Minibinder design against Smittium mitochondrial Rho GTPase

Target, mitochondrial Rho GTPase from Smittium: MPPSDPPKIEPSSPIPEITDSIDELDITGYATLVTDDFDITEALEAALNEIFSRYDKDNDGFLNDSELDNFATFTNGQPFTPEEKADISENLDCSETTGHLSLSGFIQMYALQTCAGDEQETWKDLLKHGYNSNLLLSQK

Starting binder: MLRRLRRLPPGDEEYVLKLLIMARREGRKNGMSNEEFADEAEREGRASPRLRRYFEEAAERMDRLIEYFRRR

In silico complex, binder last:
């Protein structure tokens, strides 16, 4: 199981430029997330829907406070602060009675990030949830 | 299309969101503030002055929301 020699894994051309870019994910060649009309692709929407459903335990179309905390902790290492949750509730689609984030609001969050040029951040979350660079679920 | 910030009227909402996207993708690359980008877009006939206040308010909110998600 353990190959005792990792050097064979080393890509022969390892001179990935140590550019002034930080250690960000290189998404060259990855599936397209944004259409020419600056909307998210159907494939991205489907993936986000599936991810949302992992956290929406009672399948009511909303993430309660605990479910949102689970999502944020998994993707960002910590839950959103109360101030961030208030801003989310005010600006994204949420239940008017509970303030819980809806599926539409969850998709709004990623659509805003992705269409505004932060596709790398969206890809980090997709990969962490088991999607591969073709936007297919590989973590079975 | 984006299910965007709730404060925008529906038909104008889509227009403002597209302008926000362009401001962030193009304006920030050129060192332009959202206001500077909007000024130029209005001069070029790509943006309506009628929607300027909505654009500025939405841009501020979008910039904050994106910052929350970039803390990974």
């Amino acid at each position: 199981m353990p190959p005792s020699d990792p050097p064979k894994i080393e890509p022969s051309s390892p001179i990935p430029e140590i550019t002034d870019s930080i250690d960000e994910l290189d998404i060259t060649g990855y599936a397209t997330l944004v259409t020419d009309d600056f909307d998210i692709t159907e494939a991205l929407e489907a993936a986000l829907n599936e991810i949302f459903s992992r956290y929406d335990k009672d399948n009511d179309g909303f993430l309660n406070d605990s479910e949102l905390d689970n999502f944020a902790t998994f993707t960002n290492g910590q839950p959103f602060t109360p101030e961030e949750k208030a801003d989310i509730s005010e600006n994204l689609d949420c239940s008017e009675t509970t303030g819980h984030l809806s599926l539409s609001g969850f998709i709004q969050m990623y659509a805003l990030q992705t269409c505004a040029g932060d596709e790398q951040e969206t890809w980090k979350d997709l990969l962490k949830h088991g999607y591969n660079s073709n936007l297919l679920l590989s973590q079975k | 299309m984006l299910r965007r910030l709730r404060r925008l009227p529906p038909g104008d909402e889509e227009y403002v969101l597209k302008l926000l996207i362009m401001a962030r993708r193009e304006g920030r690359k050129n060192g332009m503030s959202n206001e500077e980008f909007a000024d130029e877009a209005e001069r070029e006939g790509r943006a309506s002055p009628r929607l300027r206040r909505y654009f500025e308010e939405a841009a501020e909110r979008m910039d904050r929301l994106i910052e929350y998600f970039r803390r990974r």

All structures and binding outcomes here were predicted by computer, not measured.

1. Met1Glu and Arg25Lys in the binder produced looser predicted binding than the starting baseline, with no reliable pose. Met1 had made no steady contact, but Arg25, in helix 1, had engaged the target's Phe38, Glu119 and Cys115 backbone. Lysine keeps the charge but may not bridge all three as arginine's broad guanidinium group can.

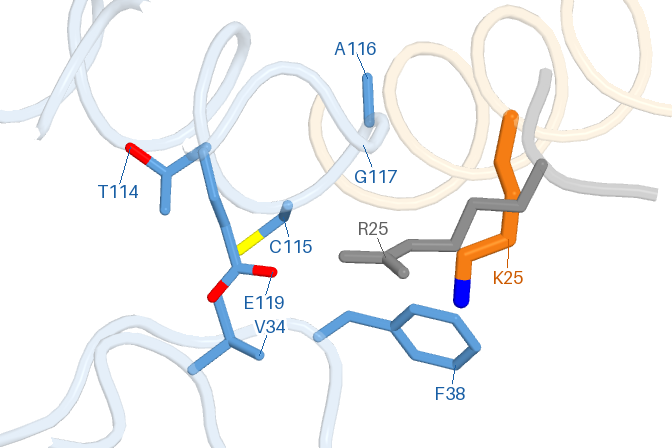
Arg25Lys near target Phe38, Cys115 and Glu119, with the old side chain gray, the new orange and target residues blue. Throughout, dashed lines are the polar contacts of just the one model drawn; a bond that most other predictions lack is treated as absent in the text.

2. The Leu5Trp/Met62Ile candidate was predicted to perform on par with the baseline, which stayed. Loop residue 5 gained packing against target Leu112, and residue 62 in helix 3 went from grazing that leucine to resting on it. Binder Arg61 lost its salt bridge to target Glu90, perhaps offsetting the added hydrophobic contact.

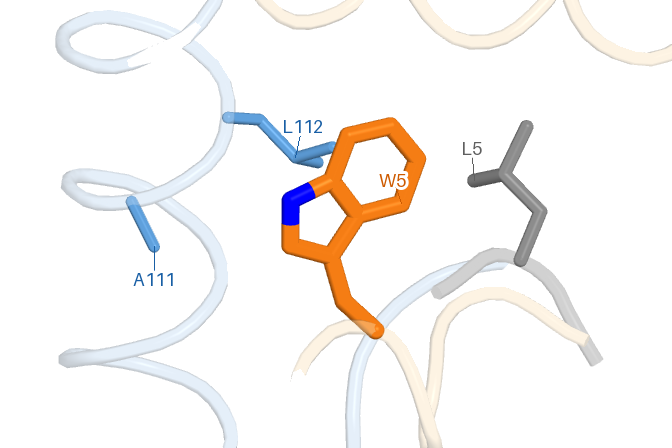
Leu5Trp near target Ala111 and Leu112, with the old binder superimposed on the new pose.

3. With Arg6Met and Arg64Tyr, the model had the binder holding the target less well and gave no dependable placement. Loop residue Arg6 had only brushed target Asp93, while Arg64 in helix 3 had paired with target Asp87. Removing positive charges beside these acids was a plausible cause.

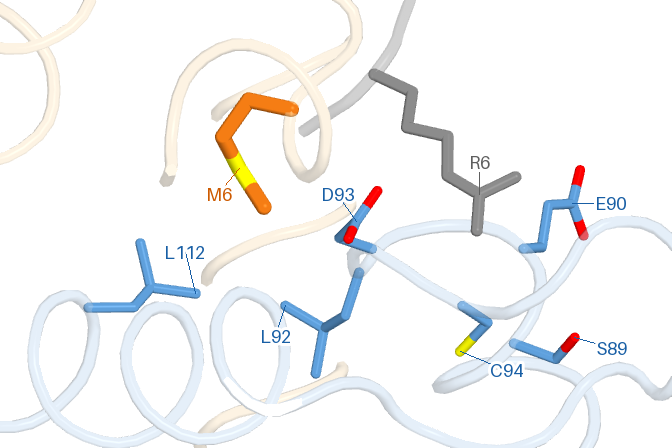
Arg6Met near target Glu90 and Asp93, with the candidate superimposed on the baseline pose.

4. Leu65Tyr and Arg70Ala, both in helix 3, weakened predicted binding and left the pose uncertain. Leu65 had packed against target Ile88 and Asn91, where tyrosine may have been too bulky. Alanine could not replace Arg70's salt bridge to target Asp118.

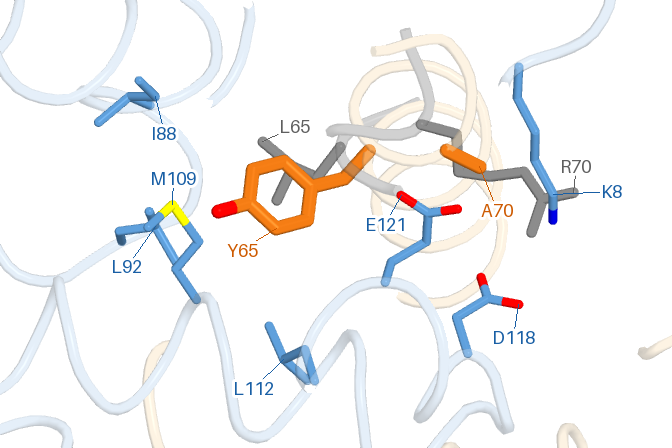
Leu65Tyr and Arg70Ala near target Ile88, Leu92 and Asp118.

5. The Leu65Ile/Phe69Tyr candidate fared worse than the baseline in prediction, without a convincing complex. Phe69, in helix 3, had lain against target Phe80, Ile88 and Met109, next to the binder's Leu65. Both replacements were conservative, suggesting that isoleucine's branching or tyrosine's extra hydroxyl disturbed a close fit.

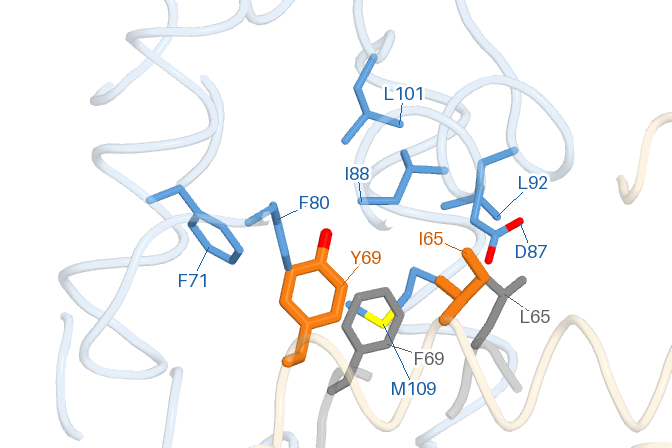
Leu65Ile and Phe69Tyr near target Phe80, Ile88 and Met109.

6. Arg24Tyr with Arg71Ser was expected to bind less well, and no clear pose emerged. Arg24, in helix 1, had packed on target Ala116 and formed a salt bridge with Asp118, whereas loop residue Arg71 had scarcely reached target Asn76. The salt bridge seemed the likelier loss.

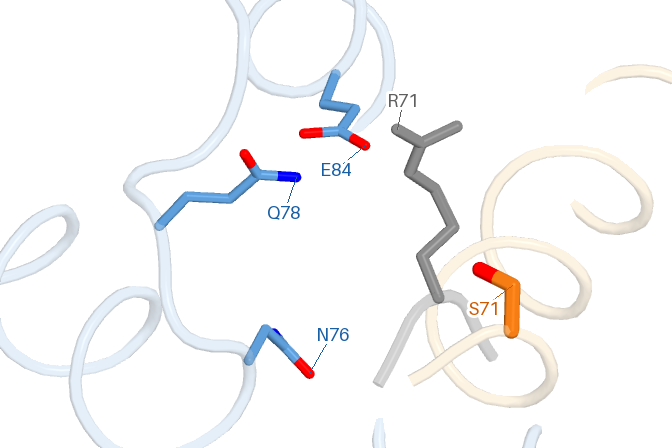
Arg71Ser near target Asn76, Gln78 and Glu84.

7. Ile21Lys and Tyr68Arg gave looser modelled binding and no trustworthy pose. Ile21, in helix 1, had covered target Phe38 and Cys115, a nonpolar surface probably ill suited to a charge. Tyr68, in helix 3, had packed along target Glu84 and Asp87 and hydrogen-bonded to the latter. Arginine matched their charge but lacked the flat ring.

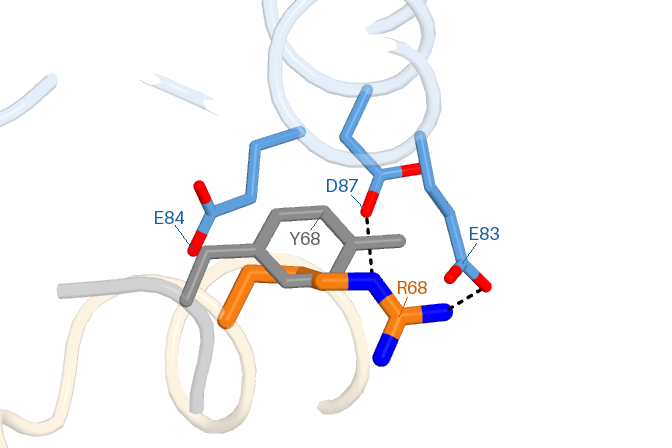
Tyr68Arg near target Glu83, Glu84 and Asp87.

8. The Ile21Tyr/Met62Phe candidate was predicted to outperform the baseline and replaced it. Tyr21 kept the contacts with target Phe38 and Cys115 and added Leu112 and Ala116, while Phe62 packed on the Leu112 that methionine had only skimmed. The rings plausibly covered this hydrophobic patch more fully. Elsewhere, binder Arg3 reached target Leu92, binder Leu65 reached target Asp87, and binder Lys18 hydrogen-bonded to the target's Asp37 backbone.

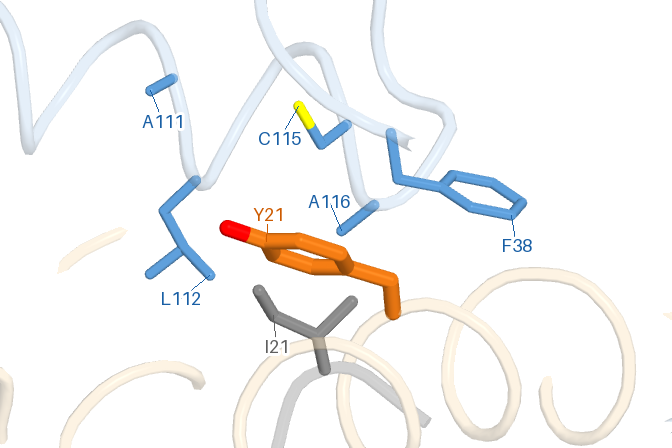
Ile21Tyr near target Phe38, Leu112, Cys115 and Ala116.

9. With Ala47Ile and Phe62Met, the binder was computed to bind better, and both replacements were carried forward. Loop residue 47 had no steady target contact before or after. The restored Met62 packed on target Leu112 as phenylalanine had, so a ring was apparently unnecessary there. Binder Arg28 gained a hydrogen bond to the target's Gly117 backbone, and binder Arg3 left target Leu92. These small shifts did not clearly explain the gain.

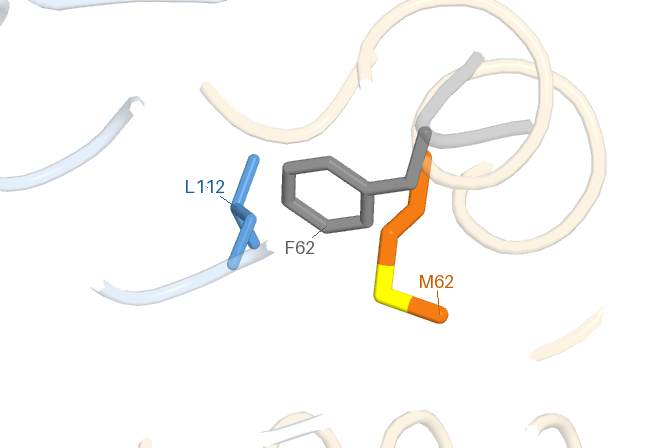
Phe62Met beside target Leu112.

10. Met22Trp and Phe69Val loosened predicted binding relative to the baseline. In helix 1, Met22 had packed on target Phe38, which the larger tryptophan hardly touched. Val69 retained phenylalanine's contacts in this baseline, target Met109 and Gln113, and added Tyr110, while binder Arg3 met target Asn91. Poorer coverage of Phe38 may have outweighed these additions, though valine's smaller size could also have mattered.

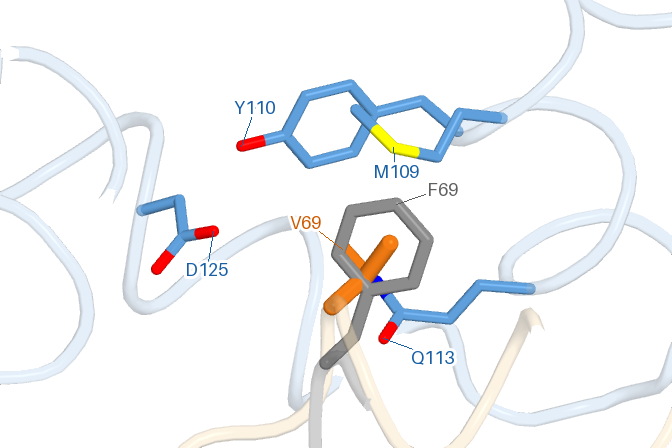
Phe69Val near target Met109, Tyr110 and Gln113.

11. The Leu65Lys/Arg70His candidate performed far worse than the baseline in the model and could not be placed reliably. Leu65 had nestled among target Asp87, Ile88, Asn91 and Leu92, so lysine probably brought a charge against hydrophobic side chains. Histidine, shorter and mostly neutral, was unlikely to preserve Arg70's salt bridge to target Asp118 or its packing on Glu121.

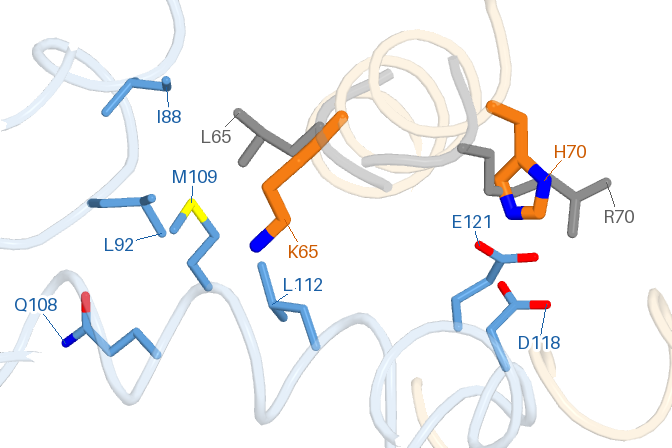
Leu65Lys and Arg70His near target Ile88, Leu92, Asp118 and Glu121, superimposed on the baseline pose.

12. Arg6Leu with Arg61Lys was expected to bind much more weakly, its pose unresolved. In this baseline Arg6 formed a salt bridge with target Asp93, while Arg61, in helix 3, paired with target Glu90 and lay against Asn91. Leucine removed one charge outright, and lysine may have reproduced the other arginine's geometry poorly.

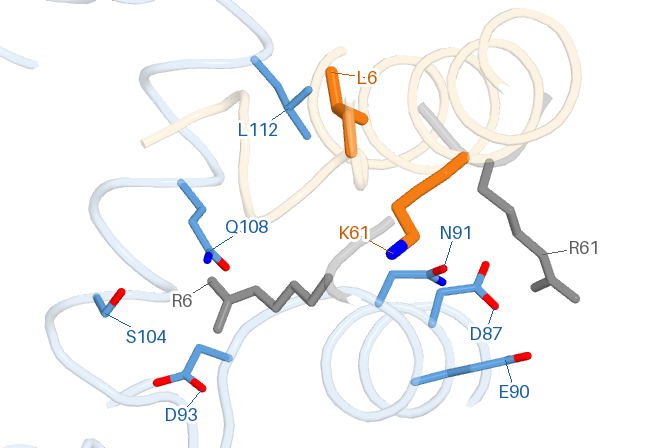
Arg6Leu and Arg61Lys near target Glu90, Asn91 and Asp93.

13. Tyr21Arg and Tyr68Arg produced far looser predicted binding, with no credible complex. The binder gave up one ring on the target's Phe38, Leu112, Cys115 and Ala116 patch and another along target Glu84 and Asp87. As in candidate 7, positive charge seemed a poor substitute for packing, although the two positions were not separated.

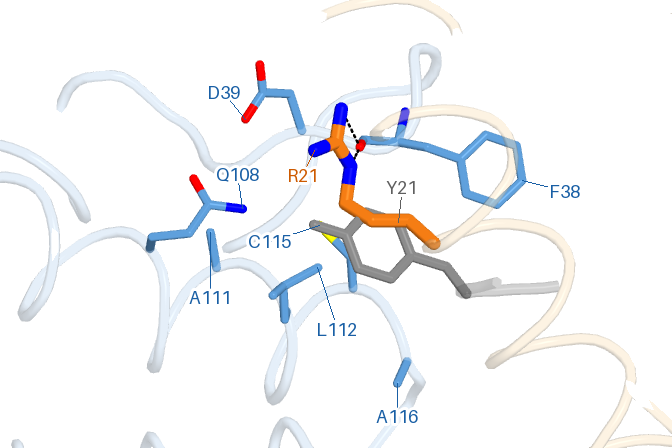
Tyr21Arg near target Phe38, Leu112, Cys115 and Ala116.

14. The Tyr21Trp/Arg64Ser candidate fell far below the baseline in predicted binding and lacked a dependable pose. Tryptophan remained aromatic but may have been too large for tyrosine's place between target Phe38 and Leu112. Serine also removed Arg64's salt bridge to target Asp87, so the ring could not be judged alone.

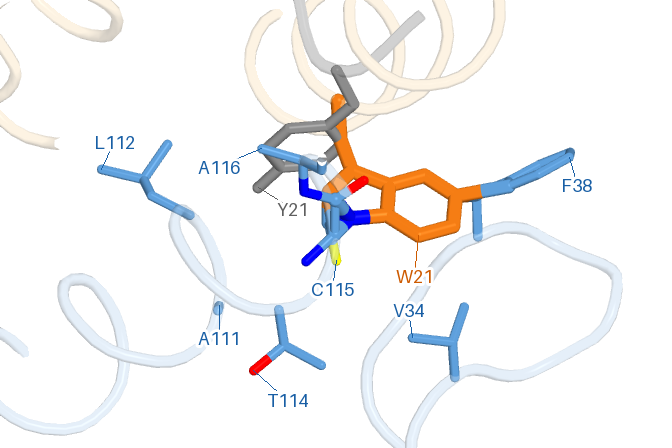
Tyr21Trp near target Phe38, Leu112 and Cys115.

15. With Arg25Ala and Leu65Glu, modelled binding was much poorer and the placement uncertain. Alanine could not reproduce Arg25's packing on target Phe38, Ala116 and Gly117, its hydrogen bond to the Cys115 backbone or its salt bridge to Glu119. Glutamate at 65 probably put a negative charge against target Ile88 and Leu92, close to the like-charged Asp87.

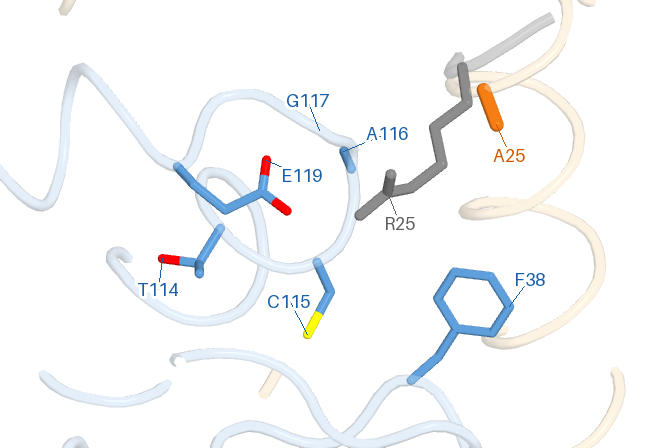
Arg25Ala near target Phe38, Cys115 and Glu119, superimposed on the baseline pose.

16. Leu17Gln and Phe69Lys produced far tighter predicted binding, and this candidate became the baseline. Residue 17, in helix 1, only grazed target Leu112 in either form. Where Phe69 had touched target Met109 and Gln113, Lys69 packed on Phe80, Met109 and Tyr110, hydrogen-bonded to Thr75 and Asn76, and formed a salt bridge with Asp125. Its long carbon chain seemed to serve the hydrophobic residues while its amine reached polar partners, a combination unavailable to phenylalanine, tyrosine or valine. That made it the likelier contributor, though it was never tested alone. Binder Arg3 also gained packing on target Asn91 and Leu92 and a backbone hydrogen bond with Asn91, which binder Leu65 no longer touched.

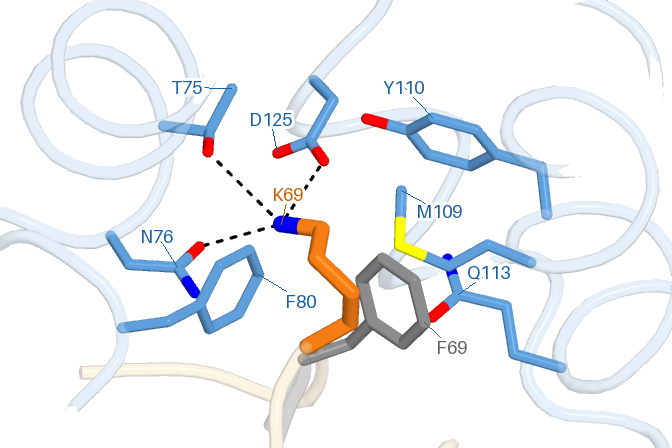
Phe69Lys near target Thr75, Asn76, Phe80, Met109, Tyr110 and Asp125.

17. The Tyr21Glu/Ile66Arg candidate was predicted to do far worse than the baseline, and no firm pose was found. Tyr21 had covered target Phe38, Leu112, Cys115 and Ala116, and Ile66, in helix 3, had packed on target Leu112 and Gln113. Both replacements probably forced charges onto the same largely nonpolar surface.

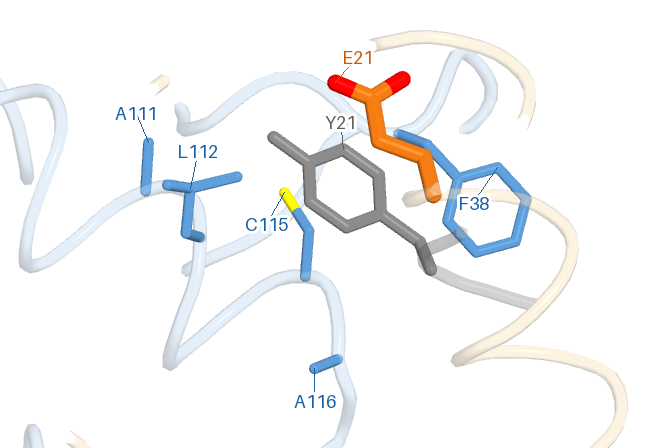
Tyr21Glu near target Phe38, Leu112, Cys115 and Ala116.

Candidate 16 was the best overall, with a confidently modelled interface and far stronger predicted binding than the start. It carried Leu17Gln, Ile21Tyr, Ala47Ile and Phe69Lys, with position 62 back at methionine.

Final binder: MLRRLRRLPPGDEEYVQKLLYMARREGRKNGMSNEEFADEAEREGRISPRLRRYFEEAAERMDRLIEYKRRR

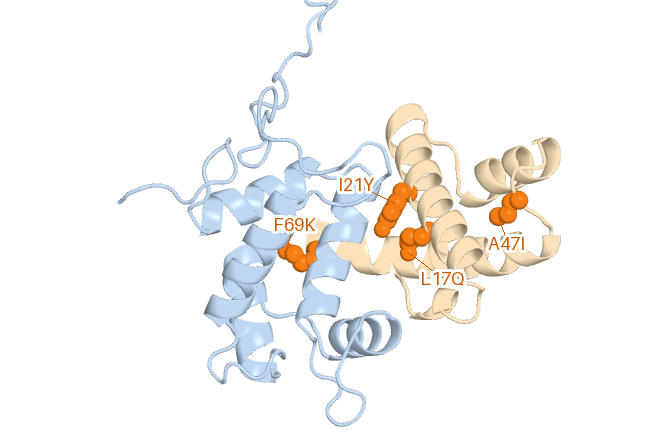
The final complex, with the target pale blue, the binder pale orange and side chains differing from the start as orange spheres.

The predictions favored well-fitted hydrophobic packing bordered by positive charge. In helix 1, binder Tyr21 and Met22 covered target Phe38, with the tyrosine extending to Leu112, Cys115 and Ala116. In helix 3, binder Met62, Leu65 and Ile66 converged on target Leu112, with Leu65 also meeting Ile88 and Leu92, while binder Tyr68 supplied a ring and a hydrogen bond at target Asp87. Position 69 did best with lysine, which passed target Phe80 and Met109 to reach Thr75, Asn76 and Asp125. Around these, binder Arg24 and Arg28 paired with target Asp118, and binder Arg25, Arg61, Arg64 and Arg6 with target Glu119, Glu90, Asp87 and Asp93, respectively.

The predictions disfavored candidates with a charge at binder positions 21, 66 or 68, any tested departure from Leu65, tryptophan at 21 or 22, or the loss of a salt-bridging arginine, even to lysine. Position 62 appeared more tolerant of different hydrophobic side chains. Because every candidate carried two replacements, these preferences for individual positions remained inferences.